# Engineering a nanobody against a FecR domain protein

The target is a FecR domain-containing protein from Hydrogenophaga.

Target sequence: MRALIALSLALGLSSISSLSTAQSVLPESSRIGTFKQVEGEAWVGPAASRRTASSGDGVQVSDRLTTGKAGAATITLKDGTILTMGPDTAMDLSQFAFDSTTQEGNFLLDLLQGSVRVVTGLLGKVNPELFKVKTPTSVVGVRGTDFIVETEAAR

Starting nanobody, numbered sequentially rather than by an antibody scheme: QVQLQESGGGLVQAGGSLRLTCALSERSLSSYGLGWFRQPPGKEREFVASLGYSGGRTHYTDSVKGRFTISRDNAENTLYLQMNSLKTEDTAVYYCAAQRRGVVYSENRFEYWGQGTQVTVSS

A model of the two together, with the target as the first chain:
């Protein structure tokens, strides 16, 4: 930060955390969940520009999430769903919509390899037929309130 | 026809360690998804840890992450739970469980269960 405004005379306007403009380009509404905990290494983002994931980082539809060989990550979605990635896991958050007022929405997770533990939130409880985990070989619907899906990569 | 037998439970002081062992009879471990569950006094049985049939992928309930390690030895046909930094809240009967290879692991899908071994953690 070039605080040439040292001259700001501190108008005390300390106020102004003025970085306002750069932020207006990115819609905040695109976040559908948050990394709650990351162990070892994990990455998030579009496949071409993935970044290291840390606790507190947001996720959005079309993100690819990956964990390292000894990694794990927990993500909480806006409907209260908790996803816990096992080691050596890659998955796409392919679809997510949730209206907290009507509790309408859907979820599609593409588990490309590895494993994910799912603790269902409101979508899985209210609309289980619209909550799906896809693997290379199967489409898995809700299997109780706490279940694990495991797969190998496609060949 | 698959039989599971736990051992290694006992009394231990808080902060201590135990290793639980689960011996499988008649079939190779690599054919099964494996798990540990526990039943605290007066409570329902709850998930502790799981180990997938391939790749050694593990999952843990939050309260044991970093303290417990699930592992297997295919040559000995044995599943393990290493429990470190034990707390009084870890007191329970511990069960090992197995299910045939599949895409989904949930408590209701585990087909084979051991008899349980008591773990008591004193303060």

All structures and binding effects here are computed predictions, not experimental findings.

## The binder's CDR2 and CDR3 loops

Step 1 makes V104L, Y105R and S106L in CDR3. The starting binder has no reliable placement on the target, so the old residues have no assignable partners. With these edits, it is predicted to grip the target worse. Two leucines and an added positive charge leave the placement unresolved.

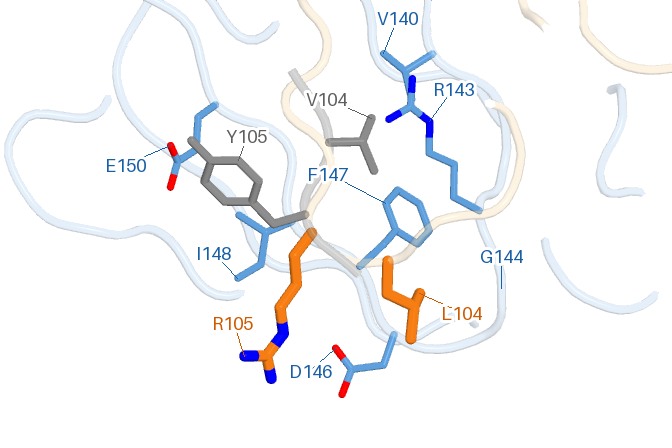
Y105R and V104L near target Arg143, Phe147 and Ile148, with old side chains gray, new ones orange and target residues blue. In every panel, a dashed line is a polar contact in that particular model; a bond that most other predictions lack is treated as absent in the text.

Step 2 returns to the start and combines Y53H and R57W in CDR2 with Y105L, again at positions without known partners. The set lowers predicted affinity. No dependable arrangement emerges to explain why.

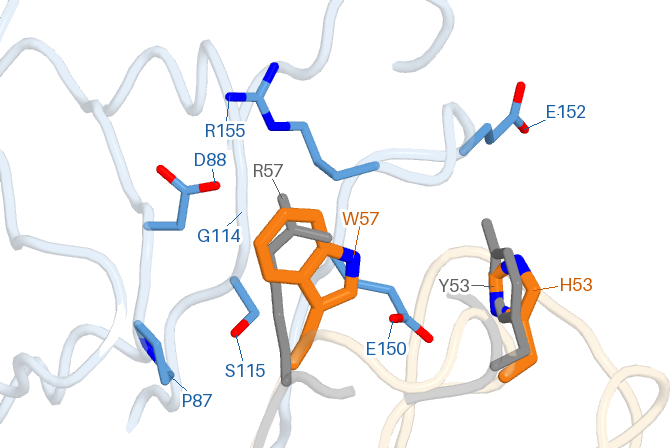
R57W and Y53H near target Pro87, Ser115 and Glu150.

Step 3 applies Y53Q, V103E and V104L to the same unplaced binder. The variant loses predicted affinity. Its position stays uncertain, and the three effects cannot be separated.

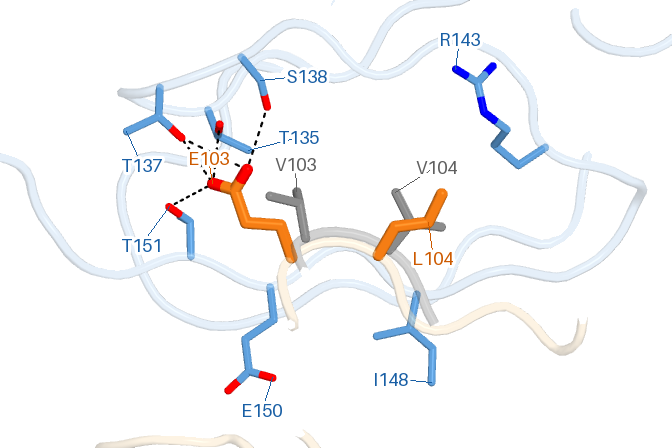
V103E and V104L near target Ser138, Arg143 and Glu150.

Step 4 makes V104S alone, replacing a valine whose partners are unknown. The model flags it as probably looser than the running best. Serine offers less nonpolar surface, but there are no trustworthy contacts to test that explanation.

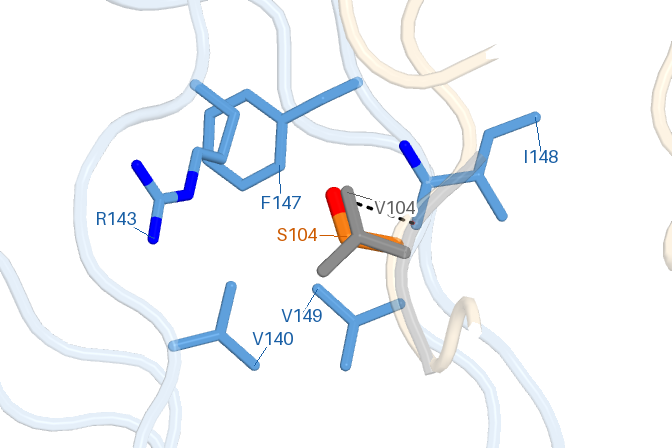
V104S near target Val140, Arg143 and Phe147.

Step 5 combines S54G, V104T and R109A, none at a position with established contacts. Predicted engagement with the target fades. The binder still finds no settled site, and the starting design remains the running best.

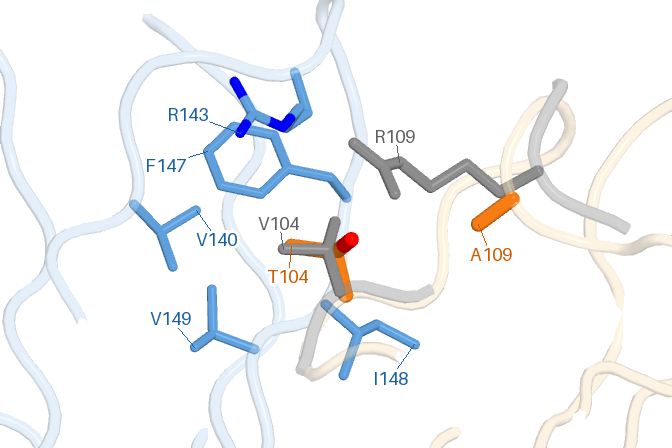
V104T and R109A near target Val140, Arg143 and Phe147.

Step 6 pairs G56R in CDR2 with V103N in CDR3, where neither old residue has a defined partner. The pair is predicted to benefit binding and is carried forward.

The binder now has a credible placement. Its Arg56 only grazes target Pro87 and Asp88, while its Asn103 hydrogen-bonds to the backbone of target Glu150, including a bond between the two main chains. Such pairing could fix CDR3 along the target strand, although neither edit can be credited alone.

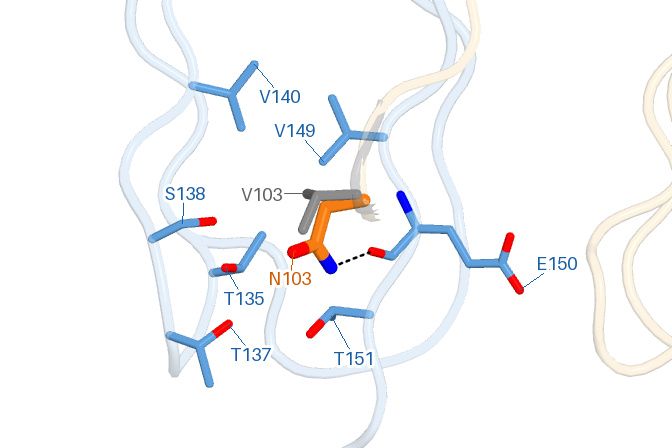
V103N near target Ser138, Val149 and Glu150.

## The target's Pro87 loop and Ile148 strand

Step 7 makes T58W in CDR2, where threonine just brushes target Pro87. With T58W, the binder is predicted to grip the target far better, and the edit is kept.

Tryptophan rests against target Ala72 and Pro87, and binder Tyr53 gains a hydrogen bond to target Glu152. The broad indole ring probably covers nonpolar surface that threonine can hardly reach, and proline is a common partner for aromatic rings.

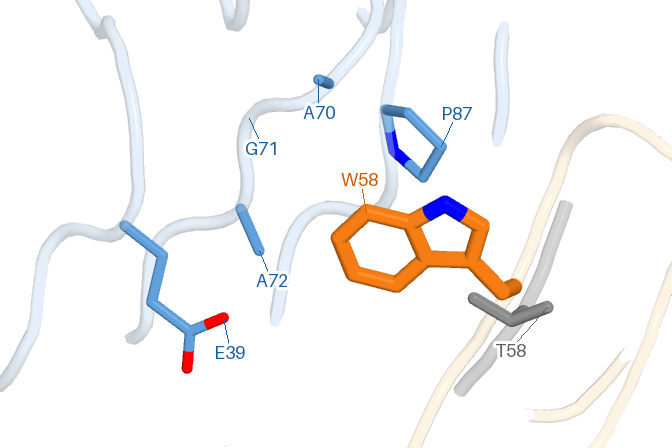
T58W near target Ala72 and Pro87.

Step 8 makes Y105S. The binder's tyrosine pairs its backbone with target Ile148, lies against Ile148 and Glu150, and hydrogen-bonds to the latter. The edit lowers predicted affinity and is set aside.

Serine keeps only the backbone bond. Binder Phe47 also loses its contact with target Ile148, and binder Tyr53 its bond to target Glu152. In this background, nothing appears to compensate for these losses.

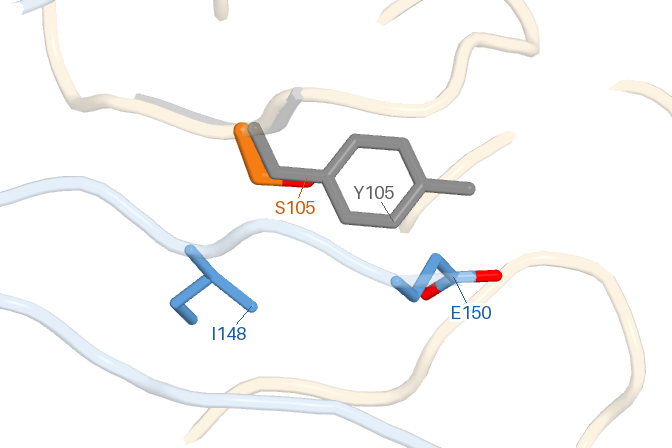
Y105S beside target Ile148 and Glu150.

Step 9 combines R57Q, Y105S and N108S. Binder Arg57 hydrogen-bonds to the backbone of target Pro87 and Asp88, lies against Gly114, Ser115 and Glu150, and forms a salt bridge with Glu152. Binder Tyr105 has the contacts just described, and Asn108 has no lasting partner. The variant gains predicted affinity, and all three edits join the running best.

Binder Gln57 gives up the salt bridge and the Asp88 bond, keeps the other contacts, and hydrogen-bonds to both backbone and side chain of target Ser115. Binder Ser54 gains a bond to target Glu150. The losses of step 8 recur, binder Trp58 leaves target Ala72, and binder Ser108 still has no steady contact. Since Y105S alone is unfavorable, its companions evidently offset or alter its effect. The new hydrogen bonds are a plausible cause, but R57Q is not isolated.

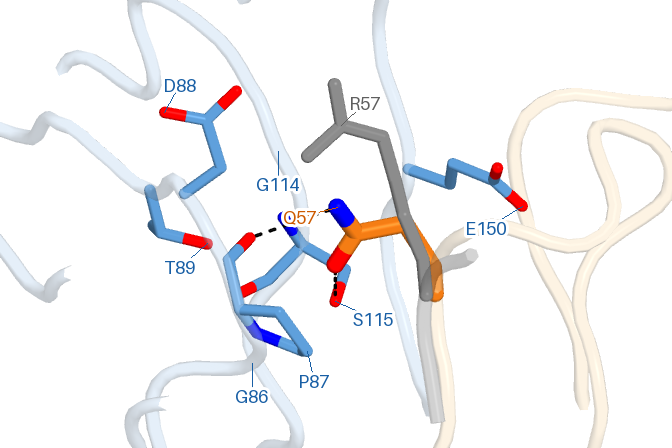
R57Q near target Pro87, Gly114, Ser115 and Glu150.

Step 10 makes R101Y at a CDR3 arginine with no persistent target contact. The model flags it as probably far looser than the running best. The binder's placement becomes unreliable, which direct contacts do not explain. Arginine may support the loop's shape or complement nearby acidic target residues from a distance.

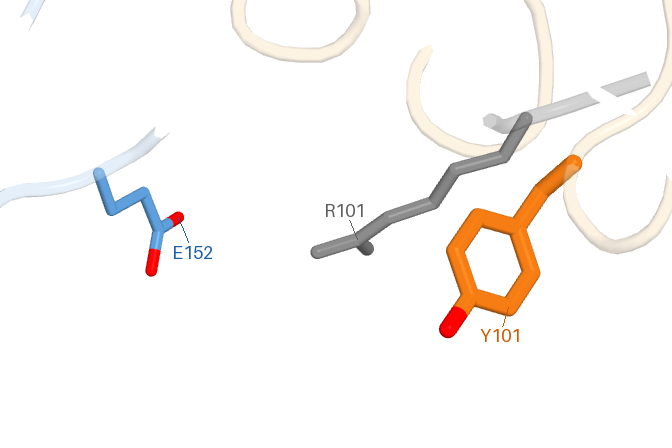
R101Y near target Glu152, with the variant laid onto the earlier design's pose.

Step 11 makes W58F, replacing the ring that rests on target Pro87. Predicted engagement fades. Phenylalanine keeps that contact, and binder Tyr53 even gains a backbone hydrogen bond to target Glu150. The smaller ring probably covers the proline less fully, consistent with tryptophan's advantage over threonine.

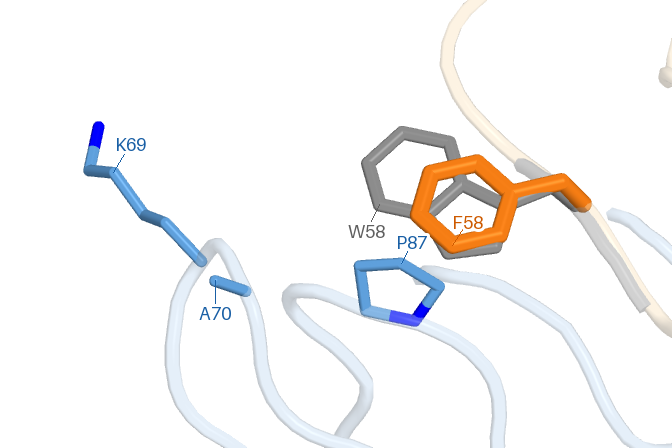
W58F near target Lys69, Ala70 and Pro87.

## CDR2 and its neighbors in CDR3

Step 12 makes G52L, where the binder's glycine lightly touches target Glu150. The edit is predicted to be strongly detrimental relative to the running best. A dependable binding arrangement disappears. Leucine may crowd the interface or disturb a backbone shape that glycine permits.

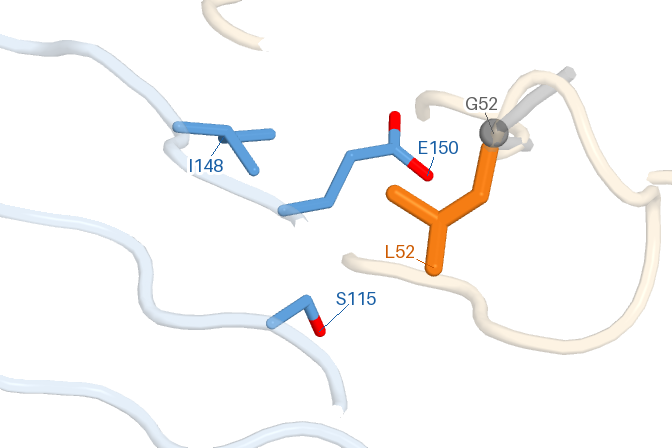
G52L near target Ser115, Ile148 and Glu150.

Step 13 combines Q57Y, W58T and S106A. Binder Gln57 bonds to target Pro87 and Ser115, binder Trp58 covers Pro87, and binder Ser106 lies against target Phe147. With these edits, the predicted grip is far worse. The model can no longer place the binder reliably. Reversing T58W is a likely contributor, though the other edits may share responsibility.

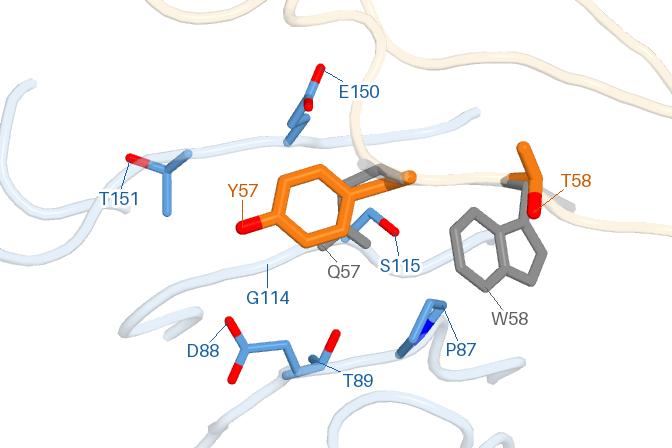
Q57Y and W58T near target Pro87, Ser115 and Glu150.

Step 14 makes S50N, W58L and R109W. Binder Ser50 skims target Ile148, binder Trp58 covers target Pro87, and binder Arg109 sits near the like charge of target Arg143. The set sharply lowers predicted affinity. Placement is uncertain again. Any relief of charge repulsion appears to be outweighed, perhaps by losing the indole.

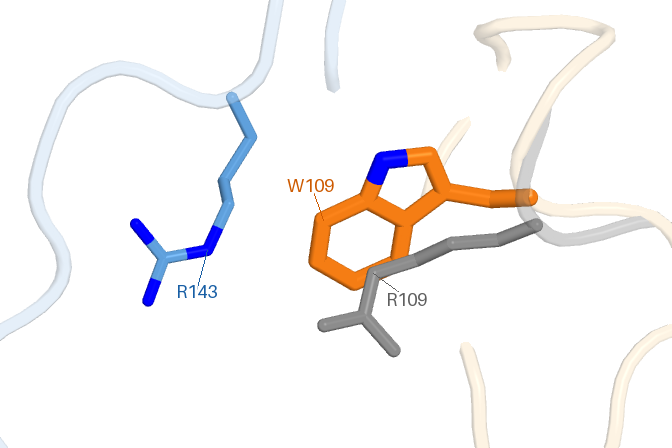
R109W near target Arg143, with the variant laid onto the earlier design's pose.

Step 15 makes S54W, replacing a serine that hydrogen-bonds to target Glu150. The variant suffers a large loss of predicted affinity. Tryptophan lies against target Glu152 instead, and the bond is gone. A bulky ring seems a poor substitute for a small hydroxyl donor on this acidic patch.

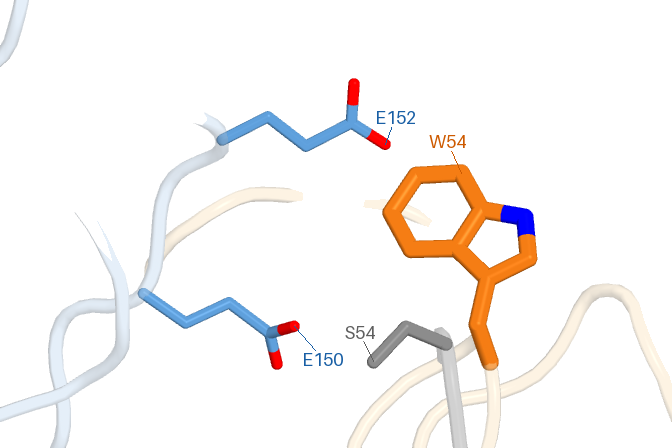
S54W beside target Glu150 and Glu152.

Step 16 makes Q57R, S105Y and S106A. Binder Gln57 bonds to target Pro87 and Ser115, binder Ser105 pairs with the backbone of target Ile148, and binder Ser106 touches target Phe147. The model flags the variant as probably looser than the running best.

Binder Arg57 recovers its salt bridge, Tyr105 regains its side-chain contacts, and Ala106 still touches target Phe147. Binder Phe47 returns to target Ile148, and binder Asn103 bonds to target Thr137. However, the hydrogen bonds from binder positions 57 and 54 vanish. They may matter more than the recovered contacts, although S106A clouds the comparison.

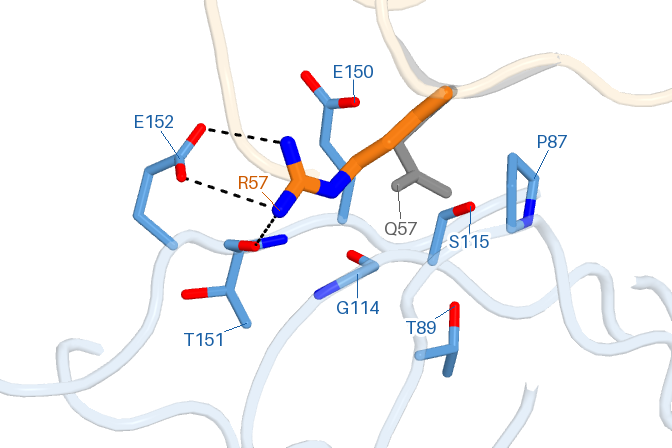
Q57R near target Pro87, Ser115, Glu150 and Glu152.

Step 17 pairs G52L with H59D. Binder Gly52 grazes target Glu150, while binder His59 nestles among target Thr84, Ser115, Val116, Arg117 and Ile148 and hydrogen-bonds to Ser115. Predicted engagement fades sharply. No reliable placement remains, but G52L alone has that effect, so the cost of H59D is unknown.

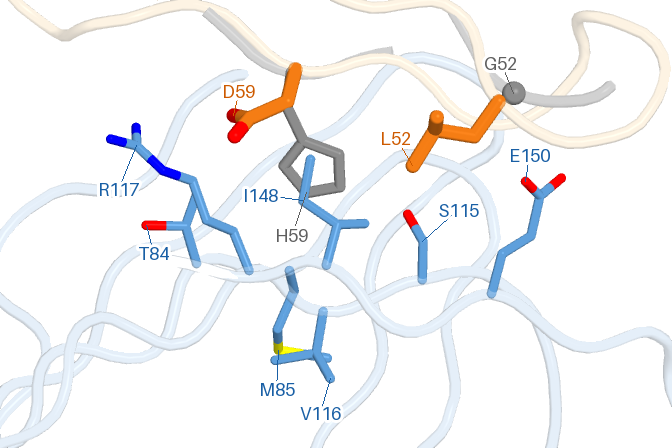
H59D and G52L near target Ser115, Arg117 and Glu150, with the variant laid onto the earlier design's pose.

## What the target wants from a binder

The best design overall comes from step 9 and carries G56R, R57Q, T58W, V103N, Y105S and N108S. It is predicted to bind far better than the start, through a confidently modelled interface.

Its sequence: QVQLQESGGGLVQAGGSLRLTCALSERSLSSYGLGWFRQPPGKEREFVASLGYSGRQWHYTDSVKGRFTISRDNAENTLYLQMNSLKTEDTAVYYCAAQRRGNVSSESRFEYWGQGTQVTVSS

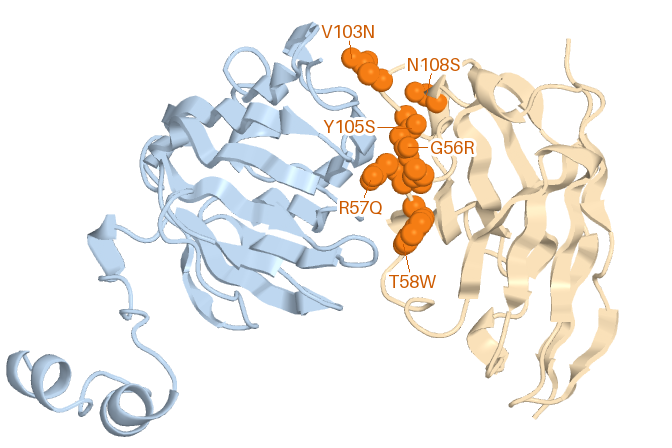
The whole final complex, with the target pale blue, the binder pale orange and side chains that differ from the start as orange spheres.

In CDR2, the predictions favor a large aromatic at position 58 over target Pro87, with tryptophan the best tried. They favor a small hydrogen-bond donor at 54 facing target Glu150, and glycine at 52. Binder Gln57 and His59 supply hydrogen bonds to target Ser115, although neither is tested alone. Beside them, the binder's framework residues Phe47 and Tyr60 engage target Arg117.

In CDR3, the favored design pairs the backbones of binder Asn103 and Ser105 with target Glu150 and Ile148, and Asn103 also bonds to target Ser138. Binder Val104 lies against target Val140 and Arg143, and binder Ser106 against target Phe147. Serine at 105 is favored only together with R57Q and N108S.

The predictions argue against bulk at binder positions 52 and 54, a smaller side chain at 58, and tyrosine in place of Arg101, even though that arginine has no steady contact with the target.